# Shaping a nanobody against a cupin

The target is a cupin from a Chloroflexota bacterium, and the sequence used may be just one domain of the protein. The binding site combines loops near both ends of the chain with nearby strands and helical turns.

Target sequence: MPDRPPTFFTWDEIVPRELFPGVTGQIVSGTNVMLSRVTIPAGSVVPPHSHPHEQAGWVIEGDATFTIGGVSRHLKVGDYYFIGSNVTHAVVPGPDGIVGLDVFGPPREDYFPRE

The binder is a nanobody (VHH), which starts as: QVQLQESGGGLVAAGGSLRLSCAASGNISRFLTMGWYRQAPGKERELVASINSVGNTYYADSVKGRFTISRDNAKNTVYLAMASLKPEDTAVYYCAATQILLVDLESLRESRFQYWGQGTQVTVSS

Here is the predicted structure of the unmutated complex.
């Protein structure tokens, strides 16, 4: 048997956790890469922030205005983004919210809960 | 809050077997990764085995082939069957759990587990 078995999963198996007020994420992590399926309902926002982790992602459902490094773009299903290390970014969802998949390298250790 | 409670520890002769259990109580959260760590006197706490919600298991090299981890999702319970026990297996065994799906052996760091039991002593005599 392989020492590193594959992991197949569906997102409905993953318990959502609050990442920001009103914003939840479903988190899967390996050693060097973290996946975060982020749900931002209408009326909630991801405020301007930065982190050393590189972040890539794409829109799964809905739409939002992303501001990355001072540049704003409206993104919807099929659109992708890459946020470099320590680049400030923010997300304001459209009227029906947004679901996106984010990939972090390295993993966001601040997403691991403490007692 | 959530509490993890280990049971099944004790004194056993070398070559013997034990089965540890860990049950969750309190405001129970759904756990996606659960596991066992152990700490021998004067040593760092180390991973023994882990199982995640998709059924993958991970073992430290020192216990492969001798220990088996399993879980009962209906009872939110994890088990460690220990066979062919050696004096080197003597330690306090801790149950740990998290709401994060961890997908490889190297990602199973102590800091990634949010809930811990109080520990159960396993002593293996020569």
């Amino acid at each position: 048997m392989p020492d590193r078995p594959p992991t197949f999963f569906t997102w409905d198996e993953i318990v959502p956790r609050e990442l920001f007020p009103g914003v939840t994420g479903q988190i899967v992590s390996g050693t060097n890469v973290m996946l975060s399926r982020v749900t931002i309902p209408a009326g909630s926002v991801v405020p301007p922030h930065s982190h050393p982790h590189e972040q890539a992602g794409w829109v799964i459902e809905g739409d939002a205005t992303f501001t990355i490094g001072g540049v704003s773009r409206h993104l919807k299903v099929g659109d992708y983004y890459f946020i470099g290390s320590n680049v400030t970014h923010a997300v304001v969802p459209g009227p029906d919210g947004i679901v996106g998949l984010d990939v972090f390298g390295p993993p966001r250790e601040d997403y691991f809960p403490r007692e | 809050q959530v509490q993890l409670q280990e049971s099944g520890g004790g004194l056993v002769a070398a070559g013997g077997s034990l089965r540890l259990s860990c049950a969750a109580s309190g405001n129970i959260s759904r756990f996606l990764t659960m596991g066992w760590y152990r700490q021998a006197p004067g040593k760092e706490r180390e991973l023994v085995a882990s199982i995640n919600s998709v059924g993958n298991t991970y073992y430290a090299d020192s216990v492969k082939g001798r220990f088996t981890i399993s879980r009962d999702n209906a009872k939110n319970t994890v088990y460690l069957a220990m066979a062919s026990l050696k004096p080197e297996d003597t330690a306090v065994y801790y149950c740990a759990a998290t709401q994060i799906l961890l997908v490889d052996l190297e990602s199973l760091r102590e800091s990634r587990f949010q809930y811990w039991g109080q520990g159960t002593q396993v002593t293996v005599s020569s």

Nothing here was measured: all structures and outcomes are computed predictions. Residues are numbered sequentially along each chain, with no antibody numbering scheme.

The binder's CDR3 loop lies along the target's I27 to T31 and reaches its E109, F112 and P113. CDR2 meets the target's P5 to T7, and CDR1 meets its I14 and V15. Every change is made in the binder, and each mutant is compared with the baseline, the best design so far.

## 1. What does I100E+L102N do?

This mutant comes out far behind in the prediction, with no reliable binding pose. In the baseline's CDR3, I100 rests on the target's I27, F112 and P113, and L102 also leans on F112. A charge and an amide probably suit this hydrophobic patch poorly.

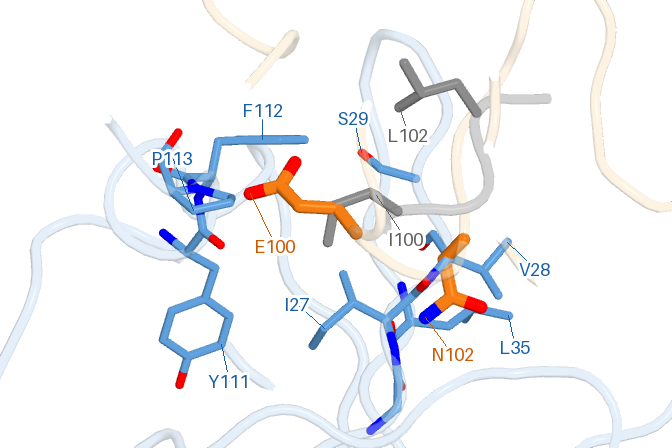
I100E+L102N overlaid on the baseline pose near the target's I27, F112 and P113, with old side chains gray, new ones orange and target residues blue. In every panel, a dashed line is a polar contact in that particular model; the text follows the consensus of the predictions, so the two can differ.

## 2. How does V103P+E106N fare?

The pair is predicted to destabilize the complex severely, leaving its pose uncertain. Binder V103 touches target T7 and forms a backbone hydrogen bond with target S29, while binder E106 makes a salt bridge with target R4. Proline has no backbone NH and asparagine no charge, so either interaction could be lost.

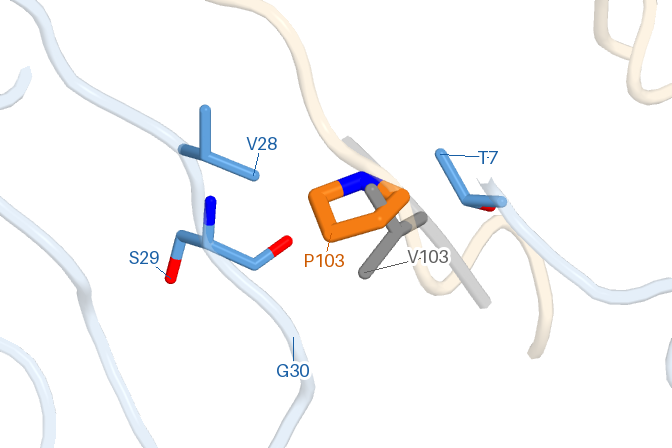
V103P overlaid on the baseline pose near the target's T7, V28, S29 and G30.

## 3. What happens with I100T+L102A?

Predicted affinity decreases sharply, and no dependable pose emerges. Both changes remove hydrophobic surface from side chains that cover the target's F112, and threonine adds a hydroxyl. Together they may leave too little to hold this patch.

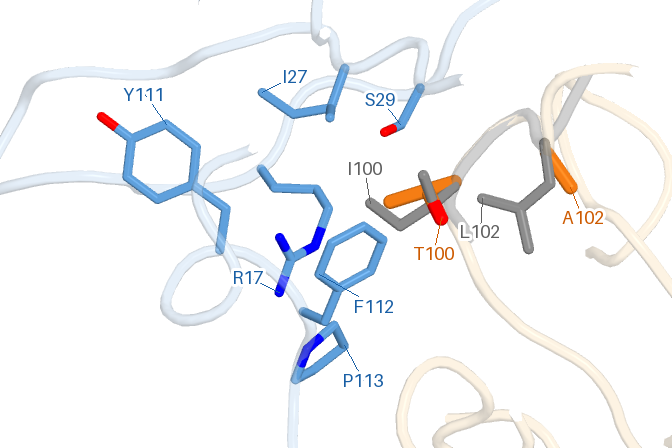
I100T+L102A overlaid on the baseline pose near the target's I27, F112 and P113.

## 4. What is the effect of I100V+L101M?

The mutant comes out ahead in the prediction and becomes the baseline. Binder V100 keeps isoleucine's contacts with the target's I27, F112 and P113. Binder M101, like leucine, sits against the target's F9, I14 and V28 and bonds backbone to backbone with its S29.

Both positions stay hydrophobic, and their unchanged partners do not explain the gain. A new hydrogen bond from binder S111 to target E109 may contribute.

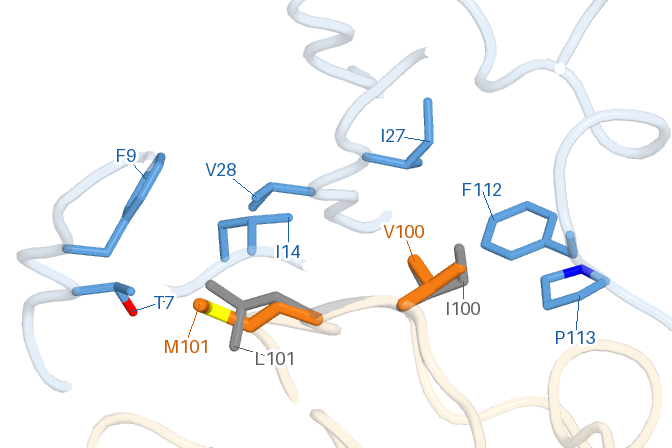
I100V+L101M with the target's F9, I14, I27, V28, F112 and P113.

## 5. Where does V100Y+Y115I land?

It comes out behind in the prediction. Binder Y100 keeps valine's contacts, reaches the target's R17 and Y111, and hydrogen-bonds to R17 and the Y111 backbone. Binder R112 also gains a bond to target S29.

However, position 115 at the end of CDR3 loses its hold on target E115, and binder S111 lets go of target E109. Those losses, or the cost of fitting a large ring, may outweigh the new contacts.

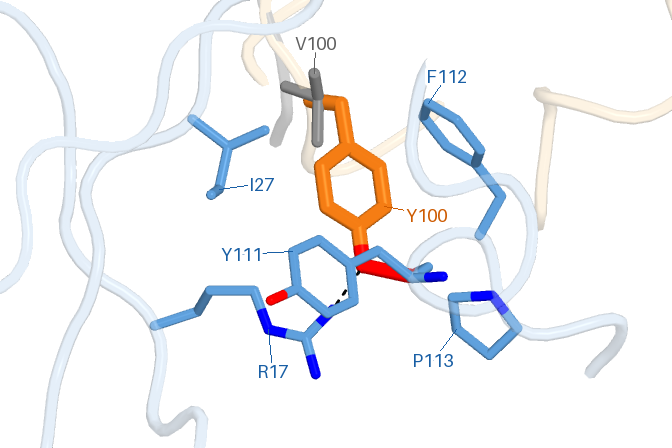
V100Y with the target's R17, I27, Y111, F112 and P113.

## 6. What follows from D104L+S111R?

Predicted affinity decreases. In CDR3, D104 lies against target G30 and hydrogen-bonds to both the backbone and side chain of target T31. Leucine cannot make these bonds and touches target R4 instead, while binder N56 loses its packing against target P5. Binder R111 turns serine's hydrogen bond with target E109 into a salt bridge, apparently too little to compensate.

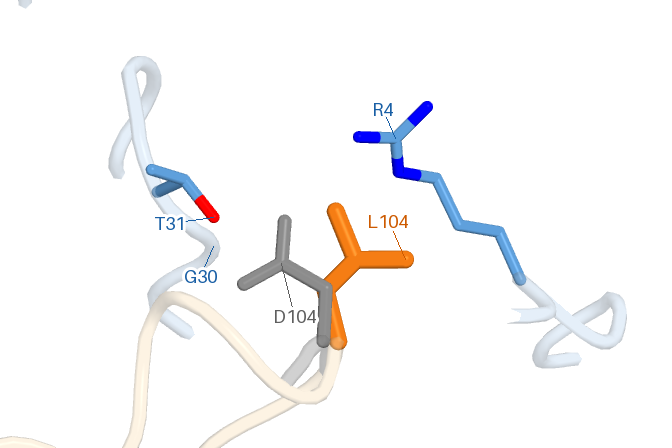
D104L with the target's R4, G30 and T31.

## 7. How does N56L+E106D compare?

These changes are predicted to destabilize the complex greatly. In CDR2, N56 rests on target P5 and hydrogen-bonds to the target's P6 backbone and T7, whereas leucine merely touches T7. Binder Y58 also loses target P5, and binder S111 loses target E109. Since binder D106 keeps glutamate's contacts with the target's R4 and T31, the missing amide at 56 is the likelier cause.

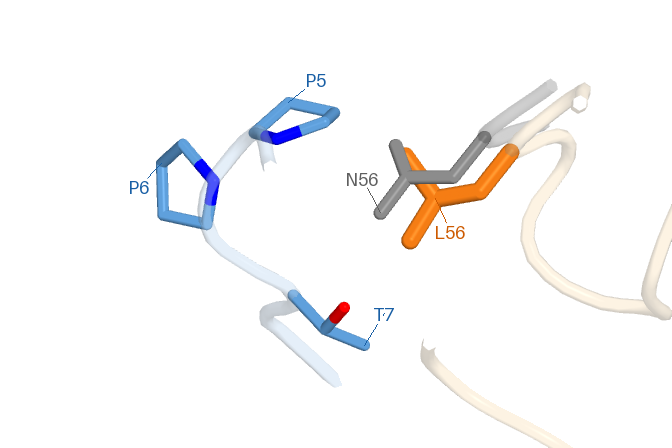
N56L with the target's P5, P6 and T7.

## 8. What does V100F+R112I bring?

The mutant falls far behind in the prediction and has no trustworthy pose. The baseline's R112, in CDR3, forms a salt bridge with target E109 and lies against target F112. Isoleucine cannot supply that charge pair. Phenylalanine might crowd the patch around target I27, but the similarly bulky tyrosine did find a pose, which casts more suspicion on losing the arginine.

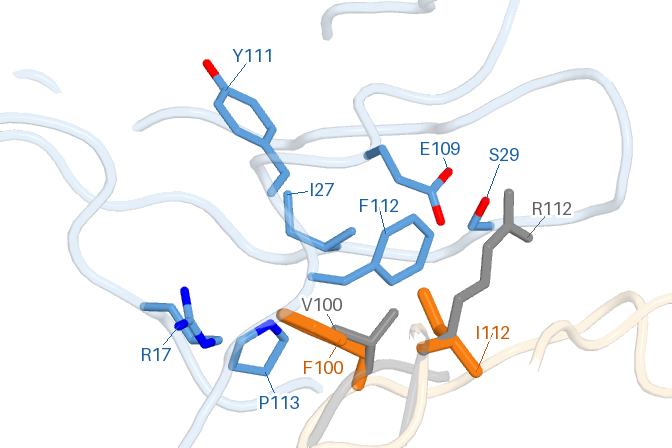
V100F+R112I overlaid on the baseline pose near the target's I27, E109 and F112.

## 9. What happens with L32I+M101R?

Predicted affinity decreases steeply, and the binder's placement becomes uncertain. In CDR1, L32 touches target I14, and isoleucine is a conservative replacement. M101R is more drastic, putting a charge where methionine meets the target's hydrophobic F9, I14 and V28. That mismatch is the more plausible culprit.

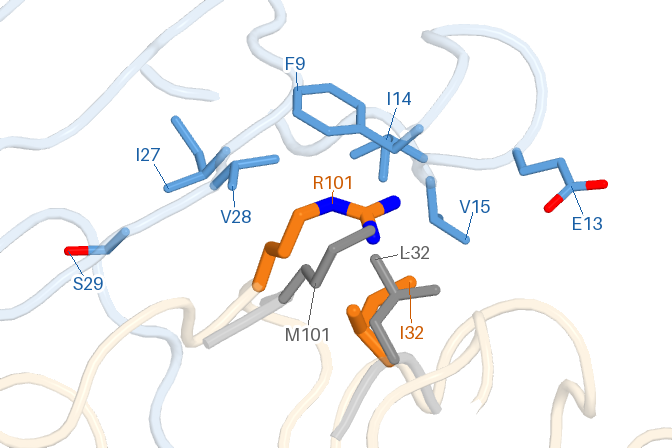
L32I+M101R overlaid on the baseline pose near the target's F9, I14 and V28.

## 10. How does V100S+E106L fare?

It comes out far behind in the prediction, without a settled pose. Serine brings a hydroxyl to the target's nonpolar I27, F112 and P113, while leucine removes the negative charge that pairs with target R4. Either could be responsible.

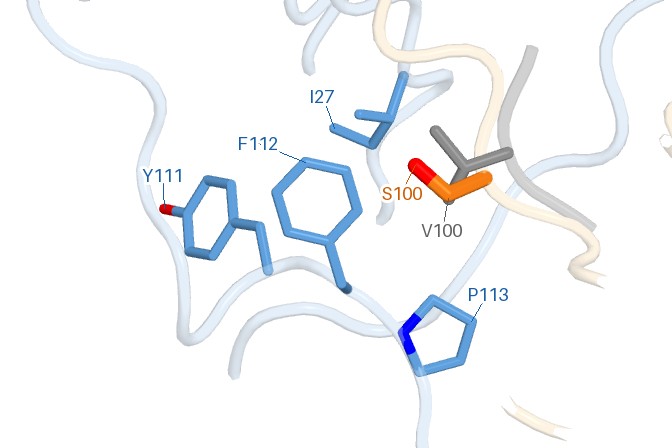
V100S overlaid on the baseline pose near the target's I27, F112 and P113.

## 11. What is the effect of V100A+S111E?

The pair is predicted to stabilize the complex, and both changes enter the baseline. Binder A100 still touches the target's I27 and F112 but no longer reaches P113. Binder E111 gives up the hydrogen bond to target E109 and only grazes target F112.

The gains lie elsewhere: binder R112 hydrogen-bonds to target S29, and the backbone of binder F113 bonds to target R114. CDR3 may be settling more favorably, even though the framework's R45 now comes near the like charge of target R114. Neither change can be credited alone.

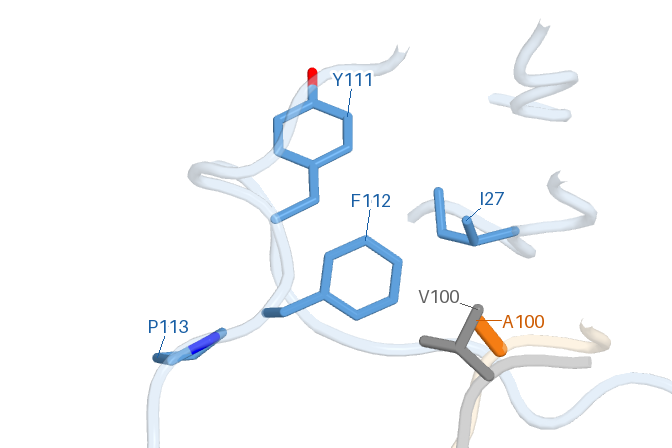
V100A with the target's I27, Y111, F112 and P113.

## 12. Where does S107Q+Q114T land?

Predicted affinity decreases greatly, with no convincing pose. In CDR3, S107 sits against target G30 and bonds through its backbone to target T31, while Q114 bonds backbone to backbone with target E115. A longer side chain at 107 or a branched one at 114 could disturb these close approaches.

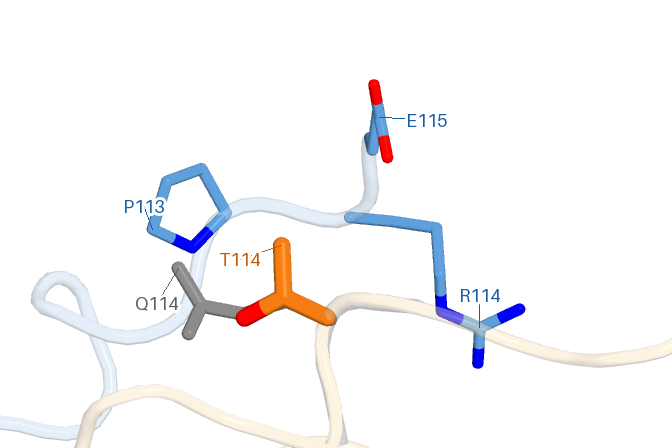
Q114T overlaid on the baseline pose near the target's P113, R114 and E115.

## 13. What does F31R+V103Y do?

The mutant is predicted to destabilize the complex severely, and its pose is unresolved. In CDR1, F31 rests on the target's E13 and V15. Arginine could pair with E13 but would sacrifice the aromatic packing. Tyrosine may be too large for binder position 103, where valine fits against target T7 as the backbone bonds to target S29.

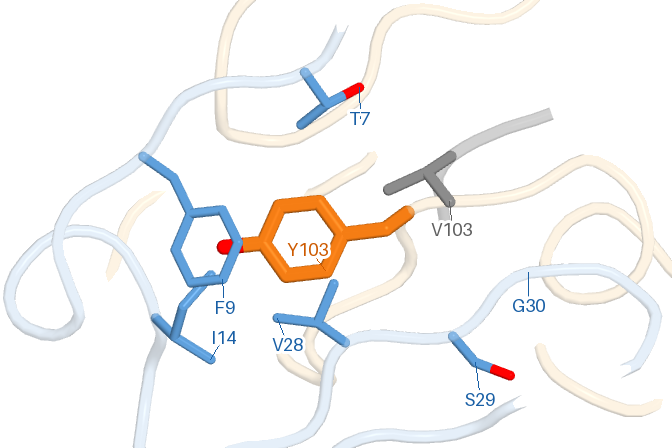
V103Y overlaid on the baseline pose near the target's T7, V28, S29 and G30.

## 14. How does V54I+M101L compare?

Predicted affinity increases, and this mutant becomes the baseline. In CDR2, V54 touches target F9, and the longer isoleucine also reaches the target's T7 and E13. The restored leucine at binder position 101 loses F9 but keeps the target's I14 and V28, along with backbone bonds to its I27 and S29. The two side chains may share this surface better, with I54 covering F9.

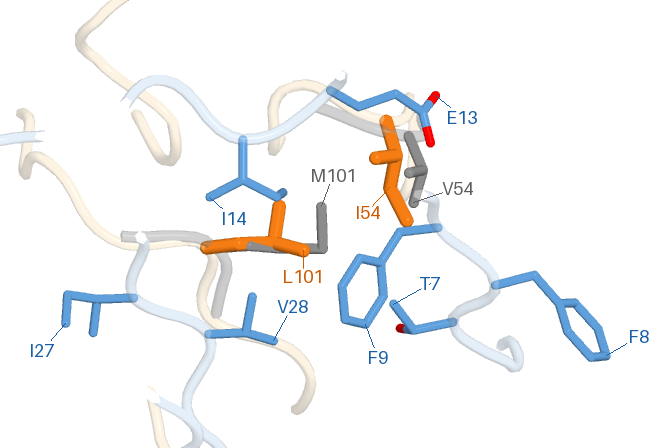
V54I+M101L with the target's T7, F9, E13, I14 and V28.

## 15. What follows from Y58D+L102R?

It comes out far behind in the prediction, with no reliable pose. In CDR2, Y58 lies against target P5, and in CDR3, L102 lies against target F112. Both changes put a charge beside a nonpolar ring, which probably costs packing.

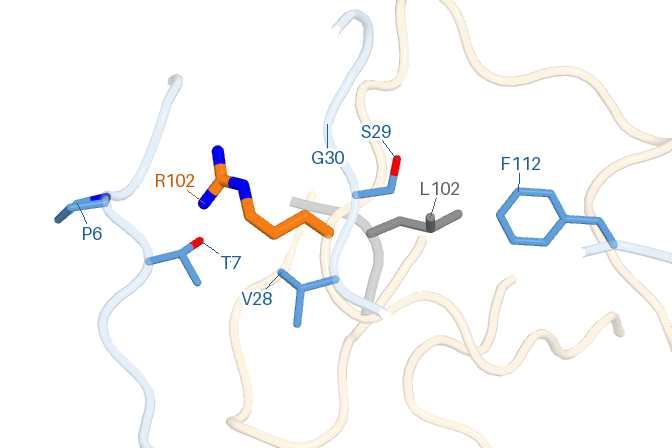
L102R overlaid on the baseline pose near the target's S29, G30 and F112.

## 16. What happens with R30Y+L102T?

Predicted affinity decreases sharply, and no clear pose is found. In CDR1, R30 only brushes target V15, so it has little contact to lose. Suspicion falls on the smaller, more polar threonine replacing leucine against target F112. Every mutant that replaces binder L102 falls far behind, although each carries a second change.

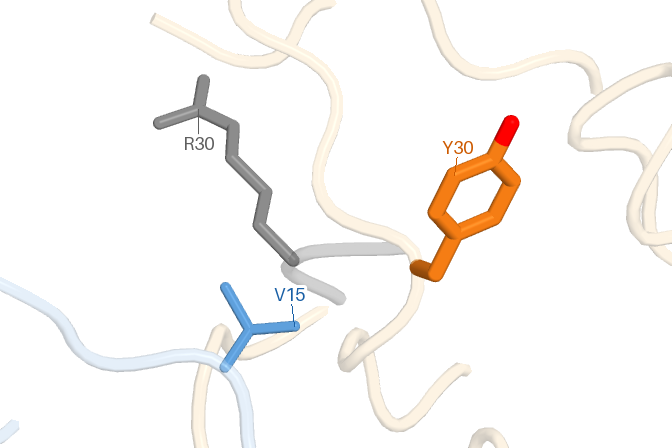
R30Y overlaid on the baseline pose near the target's V15.

## What does this target want from a binder?

The best design is mutant 14, which differs from the start by V54I+I100A+S111E. It comes out far ahead of the start in the prediction, with a confidently modelled interface.

Final sequence: QVQLQESGGGLVAAGGSLRLSCAASGNISRFLTMGWYRQAPGKERELVASINSIGNTYYADSVKGRFTISRDNAKNTVYLAMASLKPEDTAVYYCAATQALLVDLESLREERFQYWGQGTQVTVSS

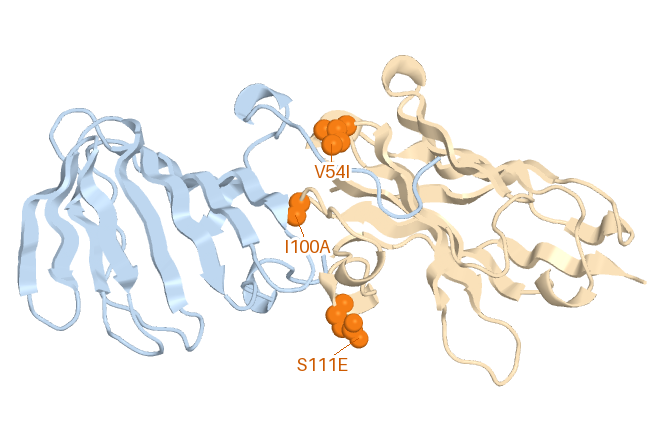
The final complex, with the target pale blue, the binder pale orange and the side chains that differ from the start as orange spheres.

Because the changes came in pairs, preferences at single positions are inferences. The predictions favor a hydrophobic stretch in CDR3, with its backbone bonded to the target's I27 and S29. Binder position 100 does best with a small nonpolar side chain against the target's I27 and F112. Position 101 suits leucine or methionine against the target's I14 and V28, 102 suits leucine against target F112, and 103 suits a compact valine against target T7. In CDR2, the predictions favor isoleucine at 54 over target F9 and tyrosine at 58 beside target P5.

Around this core, they favor keeping the polar partners: binder N56 for the target's P6 and T7, binder D104 and a small S107 for target T31, binder E106 for target R4, and binder R112 for target E109.

They disfavor charged or polar groups at binder positions 100 to 102, proline or a large ring at 103, and hydrophobic replacements for those polar partners. Extra contacts from a bulky side chain are no guarantee of higher predicted affinity.